Designing a minibinder against a ferredoxin-type protein

The target was a 4Fe-4S ferredoxin-type domain-containing protein from Gammaproteobacteria, or possibly one domain of it. Its site lay mostly along a helical stretch near the C-terminus, where hydrophobic side chains mingled with lysines.

Target sequence: MYFEKLNSLYSEKCVYCGMCLEHCPTYAVTKNESESPRGRISLISALNNGDLEVNIRSLTHINNCVLCLSCQKTCPANVNFQNIMETFRNKNFKNLSHKTKISLFINKVHMILKITFHKIKLL

The starting minibinder, 63 residues long: SEQEMLDWHYENYMKPVGFSRKEFDEIADSLKKAGLSLEKADVVFKNLALIRKEYNKFIKEFN

The binder met this site with its third helix. All structures and outcomes here came from a predictive model, and none was measured experimentally. Each candidate was made from the working design, the best so far, and its changes were kept only if it improved on that design.

The first candidate was Ile51Val + Glu54Met. Binder Ile51 had rested against target Val109, Ile112 and Leu113, while Glu54 touched Phe105 and formed a salt bridge with Lys108. The modelled interaction got much weaker. Valine reached only Ile112, and methionine added Ile112 but gave up the salt bridge. Lost hydrophobic contact, lost charge pairing or both could have been responsible.

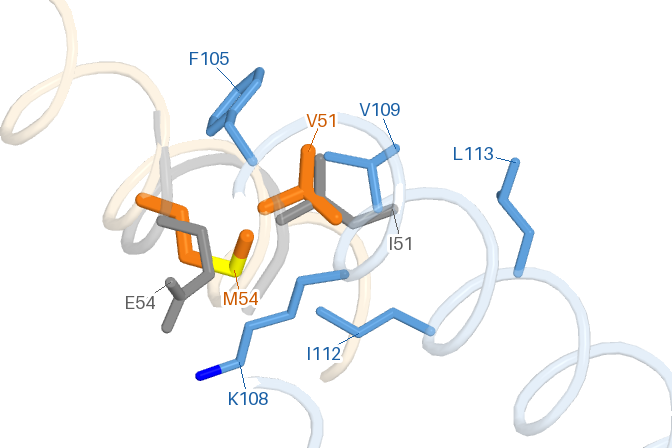
Ile51Val + Glu54Met near target Phe105, Lys108, Val109, Ile112 and Leu113, with old side chains gray, new ones orange and target residues blue. Each close-up shows one of several predicted models, with close polar atoms joined by dashes; the text counts only contacts that most of the models share.

In Val44Ala + Tyr55Ile, the binder's valine had grazed target Thr116 and Ile120, and its tyrosine had leaned on Phe105. This candidate was less likely to bind, by the model. Alanine brushed only Thr116, and isoleucine still met Phe105. Elsewhere, binder Glu39 lost Leu123 and Ile51 lost Val109, suggesting that the smaller side chains let the helix settle differently.

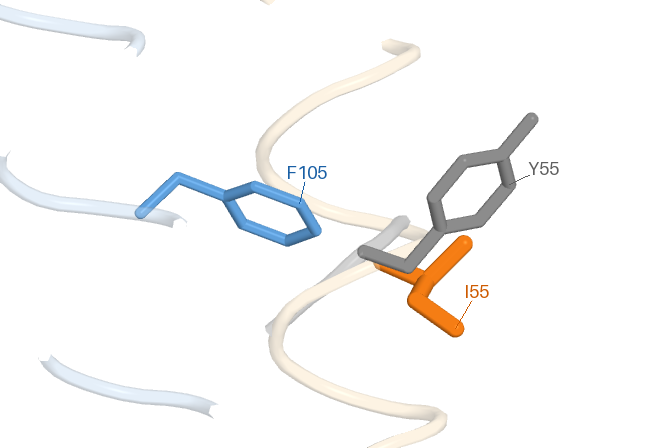
Tyr55Ile beside target Phe105.

Ile51Leu + Phe62Leu changed the isoleucine facing target Val109, Ile112 and Leu113, and the phenylalanine lying against His98 and Ile102. The modelled interaction stayed about the same. Leu51 kept Val109 and Ile112, and Leu62 kept His98, so leucine apparently supplied enough hydrophobic surface at both places.

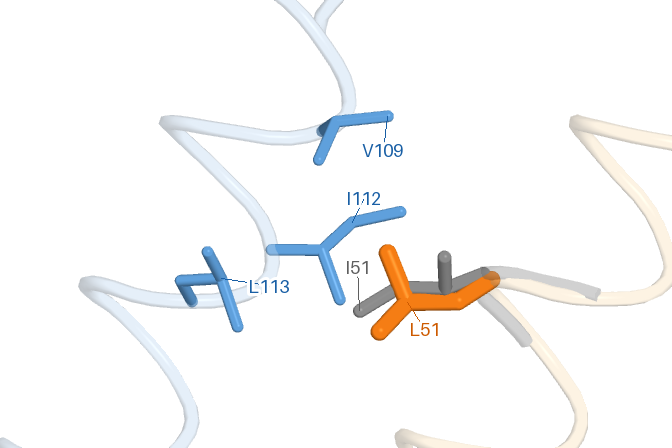
Ile51Leu with target Val109, Ile112 and Leu113.

Ile51Leu + Phe62Gly replaced the same residues, with the same original partners. By the model, binding became far less likely. Leu51 behaved as before, but glycine scarcely reached target His98, and binder Tyr55 lost Phe105. Only position 62 distinguished this candidate from the previous one, which implied that a side chain there mattered, whether for covering the target or for steadying the helix.

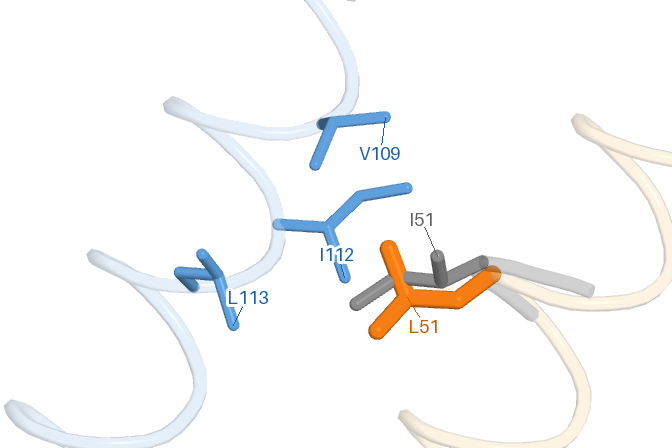
Ile51Leu in this candidate, facing target Val109, Ile112 and Leu113.

Lys40Gln changed a binder lysine that lay against target Ile120 and Leu123. The modelled interaction got stronger, and this became the working design. Glutamine kept those contacts and hydrogen-bonded to the backbone of both residues, although binder Leu50 lost Ile112. Its neutral amide probably suited the exposed backbone where the target helix ended, and removing a positive charge near a lysine-rich surface may also have helped.

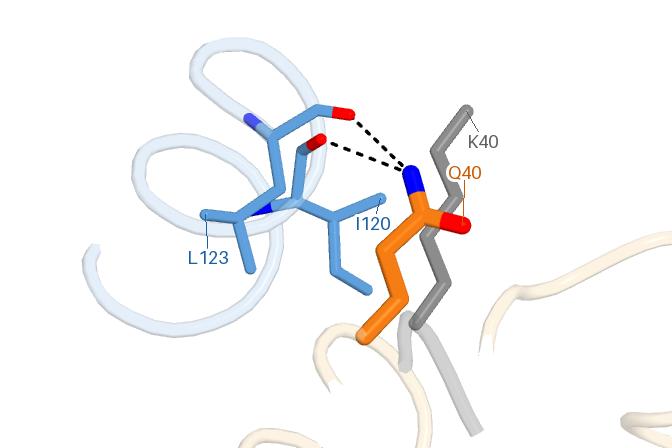
Lys40Gln beside target Ile120 and Leu123.

Next came Phe58Asn, at a binder ring nestled among target Lys101, Ile102 and Phe105. The candidate was far less likely to bind, by the model, which could no longer place it reliably. A small polar amide presumably could not replace a broad aromatic face on this largely nonpolar patch.

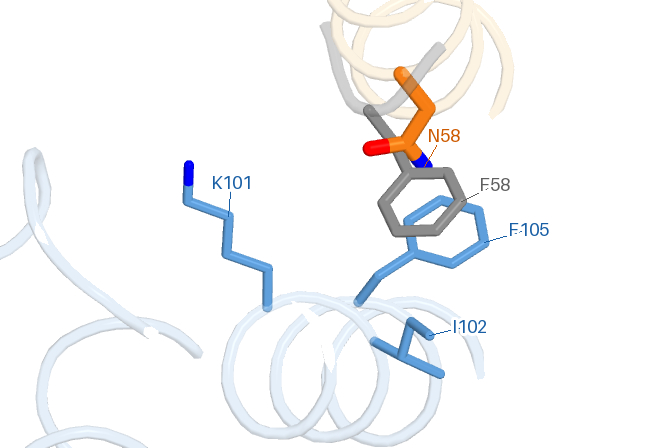
Phe58Asn laid onto the earlier design's pose, with target Lys101, Ile102 and Phe105.

Glu61Asp + Phe62Ile altered the binder's C-terminal end, where Glu61 now formed a salt bridge with target Lys101 and Phe62 touched only His98. The result was a stronger modelled interaction, and both changes were kept. Aspartate retained the bridge and also lay against Lys101. Isoleucine touched His98 and Lys101, with a backbone hydrogen bond to His98, and binder Leu50 regained Ile112. The shorter side chains may have allowed a closer fit, though neither could be credited alone.

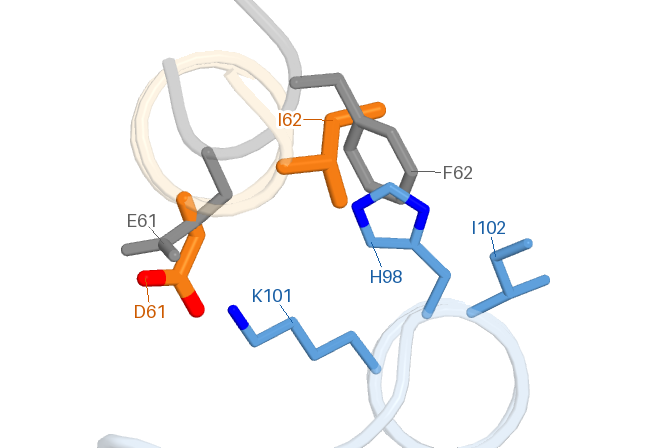
Glu61Asp + Phe62Ile with target His98, Lys101 and Ile102.

In Glu39Ile + Phe58His, the binder's glutamate had touched target Leu123, and its phenylalanine Lys101, Ile102 and Phe105. Binding became much less likely, by the model, and no dependable arrangement emerged. Given the asparagine result, the more polar ring at 58 was the natural suspect, but Glu39Ile could have contributed.

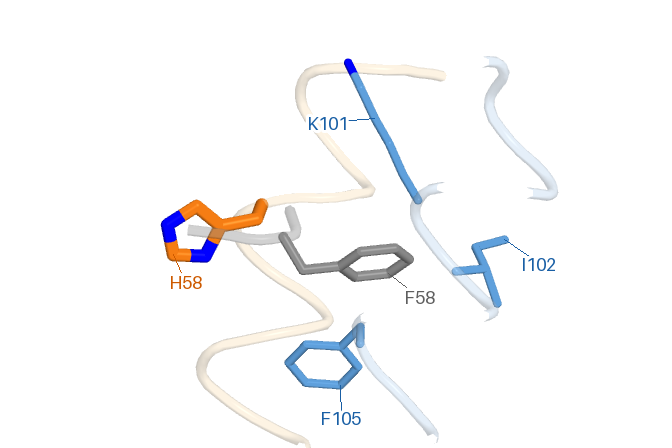
Phe58His with target Lys101, Ile102 and Phe105.

Glu39Met + Ile62Thr replaced the glutamate beside target Leu123 and the isoleucine on His98 and Lys101. The modelled interaction weakened. Methionine still met Leu123, whereas threonine touched only His98, without the backbone hydrogen bond, and binder Leu50 lost Ile112. This pointed tentatively to threonine being too small or polar for its place.

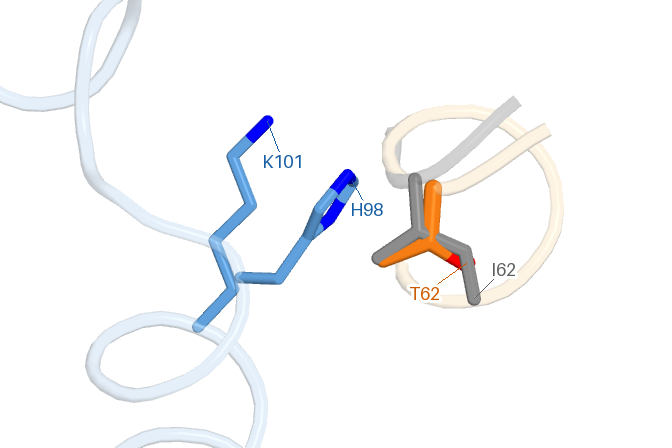
Ile62Thr beside target His98 and Lys101.

His9Gln + Ala34Lys lay in the binder's first and second helices, where neither original residue made lasting contact with the target. This candidate was more likely to bind, by the model, and both changes joined the working design. The new residues made no lasting contact either, so the interface contacts did not explain the gain.

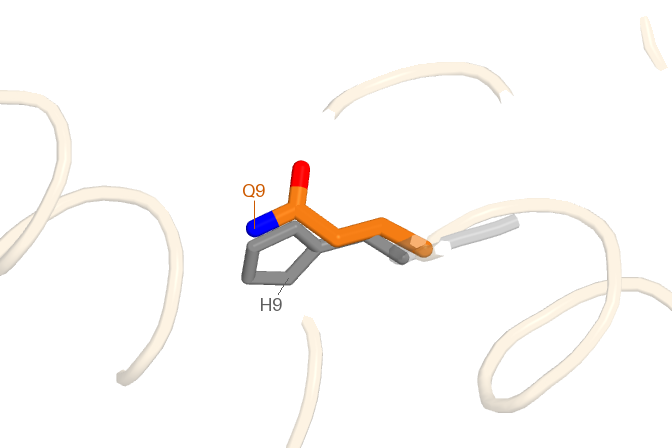
His9Gln, with no target residue near enough to draw.

Glu39Trp again replaced the binder glutamate resting on target Leu123. The modelled interaction was essentially unchanged. Tryptophan only skimmed Leu123, suggesting that this edge of the site offered a large ring little to cover.

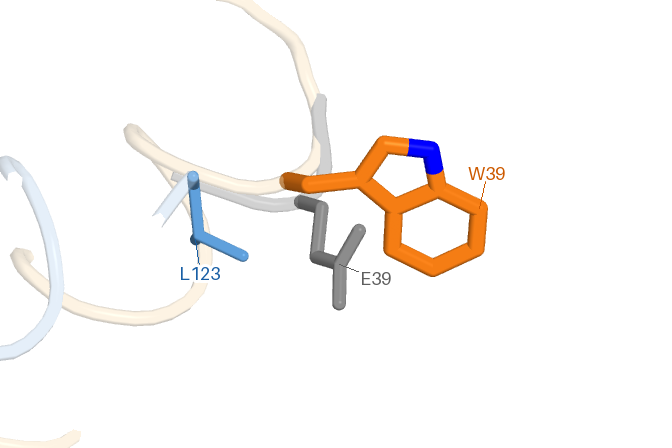
Glu39Trp near target Leu123.

In Asn47Gln + Leu50Met, binder Asn47 had touched target Ile112 and hydrogen-bonded to Thr116, while Leu50 met Val66 and Ile112. By the model, binding was about as likely as before. Both replacements kept those contacts, and glutamine added a hydrogen bond to the Ile112 backbone, but binder Val43 lost Thr116. Gain and loss may have cancelled.

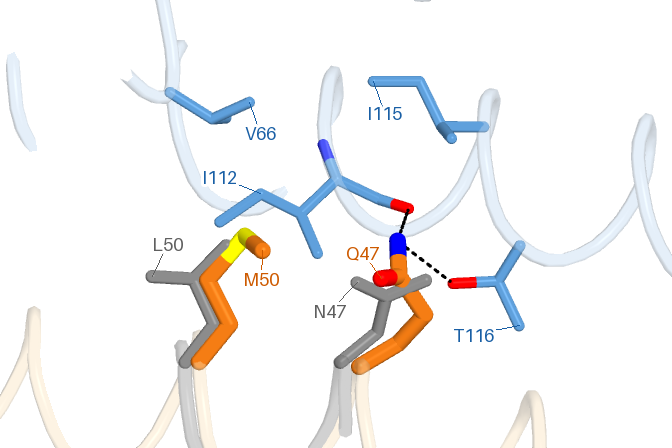
Asn47Gln + Leu50Met with target Val66, Ile112, Ile115 and Thr116.

Leu50Val shortened the binder side chain lying against target Val66 and Ile112. The modelled interaction held roughly steady. Valine kept only Ile112, binder Glu54 lost Phe105, and binder Lys57 no longer sat near the like-charged target Lys108. Either the lost contacts mattered little or reduced repulsion offset them.

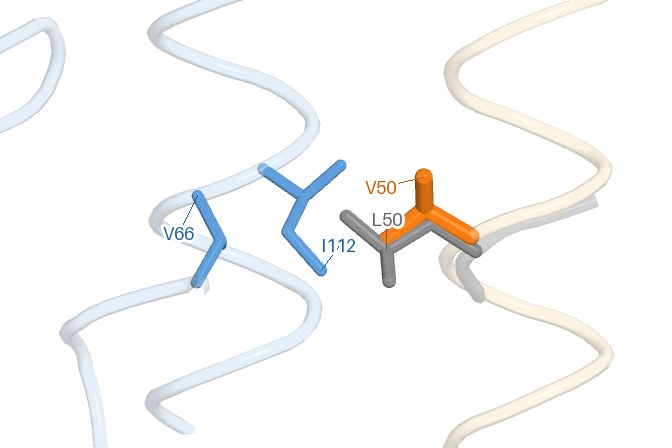
Leu50Val with target Val66 and Ile112.

Gln40Ile + Phe58Leu changed the glutamine bonded to the target backbone at Ile120 and Leu123, and the ring among Lys101, Ile102 and Phe105. A much weaker modelled interaction followed. Isoleucine touched only Ile120 and lacked the hydrogen bonds, while leucine kept the ring's partners. Binder Val44 also lost Ile120, and Ile62 lost Lys101. The missing amide probably hurt, though leucine may also have filled the ring's space less well.

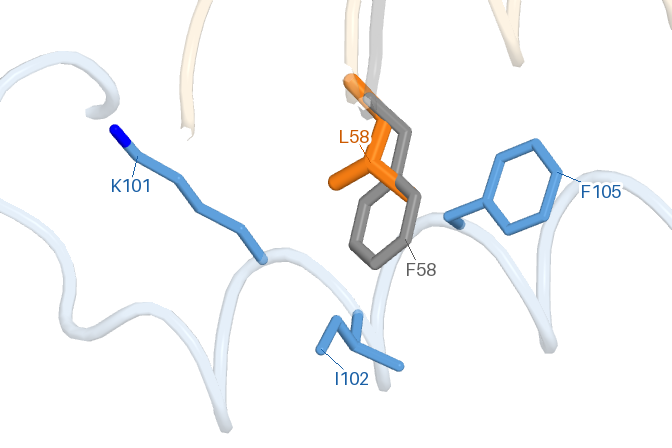
Phe58Leu among target Lys101, Ile102 and Phe105.

In Glu54Tyr + Ile62Gln, the binder's glutamate had touched target Phe105 and paired with Lys108, and its isoleucine had covered His98 and Lys101. The model made this candidate less likely to bind. Tyrosine lay against Lys108 and Ile112 without a salt bridge, and glutamine offered only a hydrogen bond to His98. These contacts apparently did not repay the lost charge pairing and hydrophobic fit.

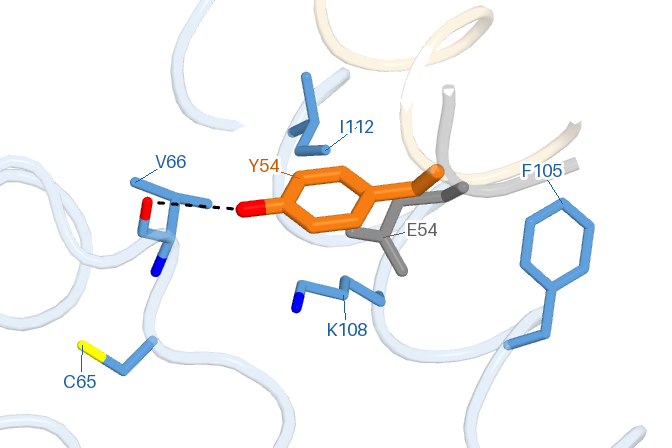
Glu54Tyr with target Cys65, Val66, Phe105, Lys108 and Ile112.

Leu50Phe enlarged the binder residue touching target Val66 and Ile112. It left the modelled interaction about level. The ring kept both partners and reached Lys108, while binder Glu54 lost Phe105 and Lys57 no longer neighboured Lys108. Together with valine and methionine, this suggested a position tolerant of hydrophobic side chains of varied size.

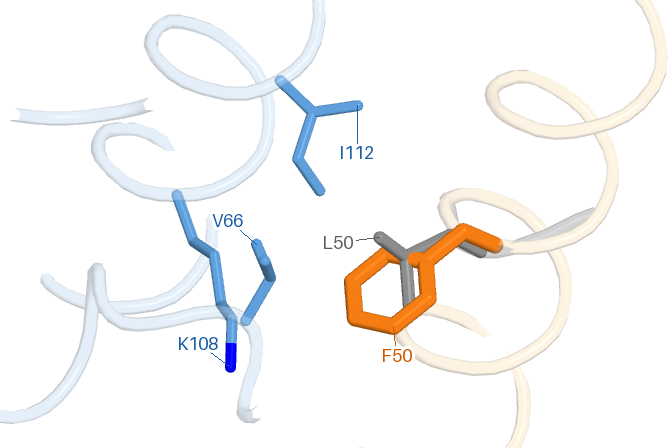
Leu50Phe with target Val66, Lys108 and Ile112.

The best design overall carried His9Gln + Ala34Lys + Lys40Gln + Glu61Asp + Phe62Ile. By the model, it was far more likely to bind than the starting design, and its interface was predicted with confidence.

Final sequence: SEQEMLDWQYENYMKPVGFSRKEFDEIADSLKKKGLSLEQADVVFKNLALIRKEYNKFIKDIN

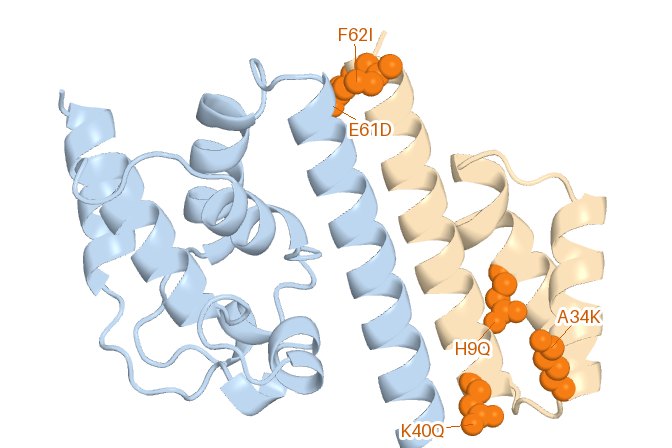
The final complex, with the target pale blue, the binder pale orange and side chains differing from the start as orange spheres.

Taken together, the predictions favored a binder helix with a hydrophobic face and well-placed polar partners. Binder position 58 preferred phenylalanine against target Lys101, Ile102 and Phe105, and position 40 preferred glutamine, bonding to the backbone of Ile120 and Leu123. Position 62 suited a substantial hydrophobic residue beside target His98, with an acidic neighbour at 61 near Lys101. Combined changes supported, less directly, isoleucine or leucine at 51, glutamate at 54 opposite target Lys108, and retaining Val44 and Tyr55. Either amide at 47 could bond to target Thr116, and extra bulk at 39 or 50 brought no benefit. Gln9 and Lys34 were favored as a pair, for unclear reasons. The predictions argued against polar replacements at 58, glycine or polar residues at 62, and trading the hydrogen bonds at 40 or the salt bridge at 54 for nonpolar contact.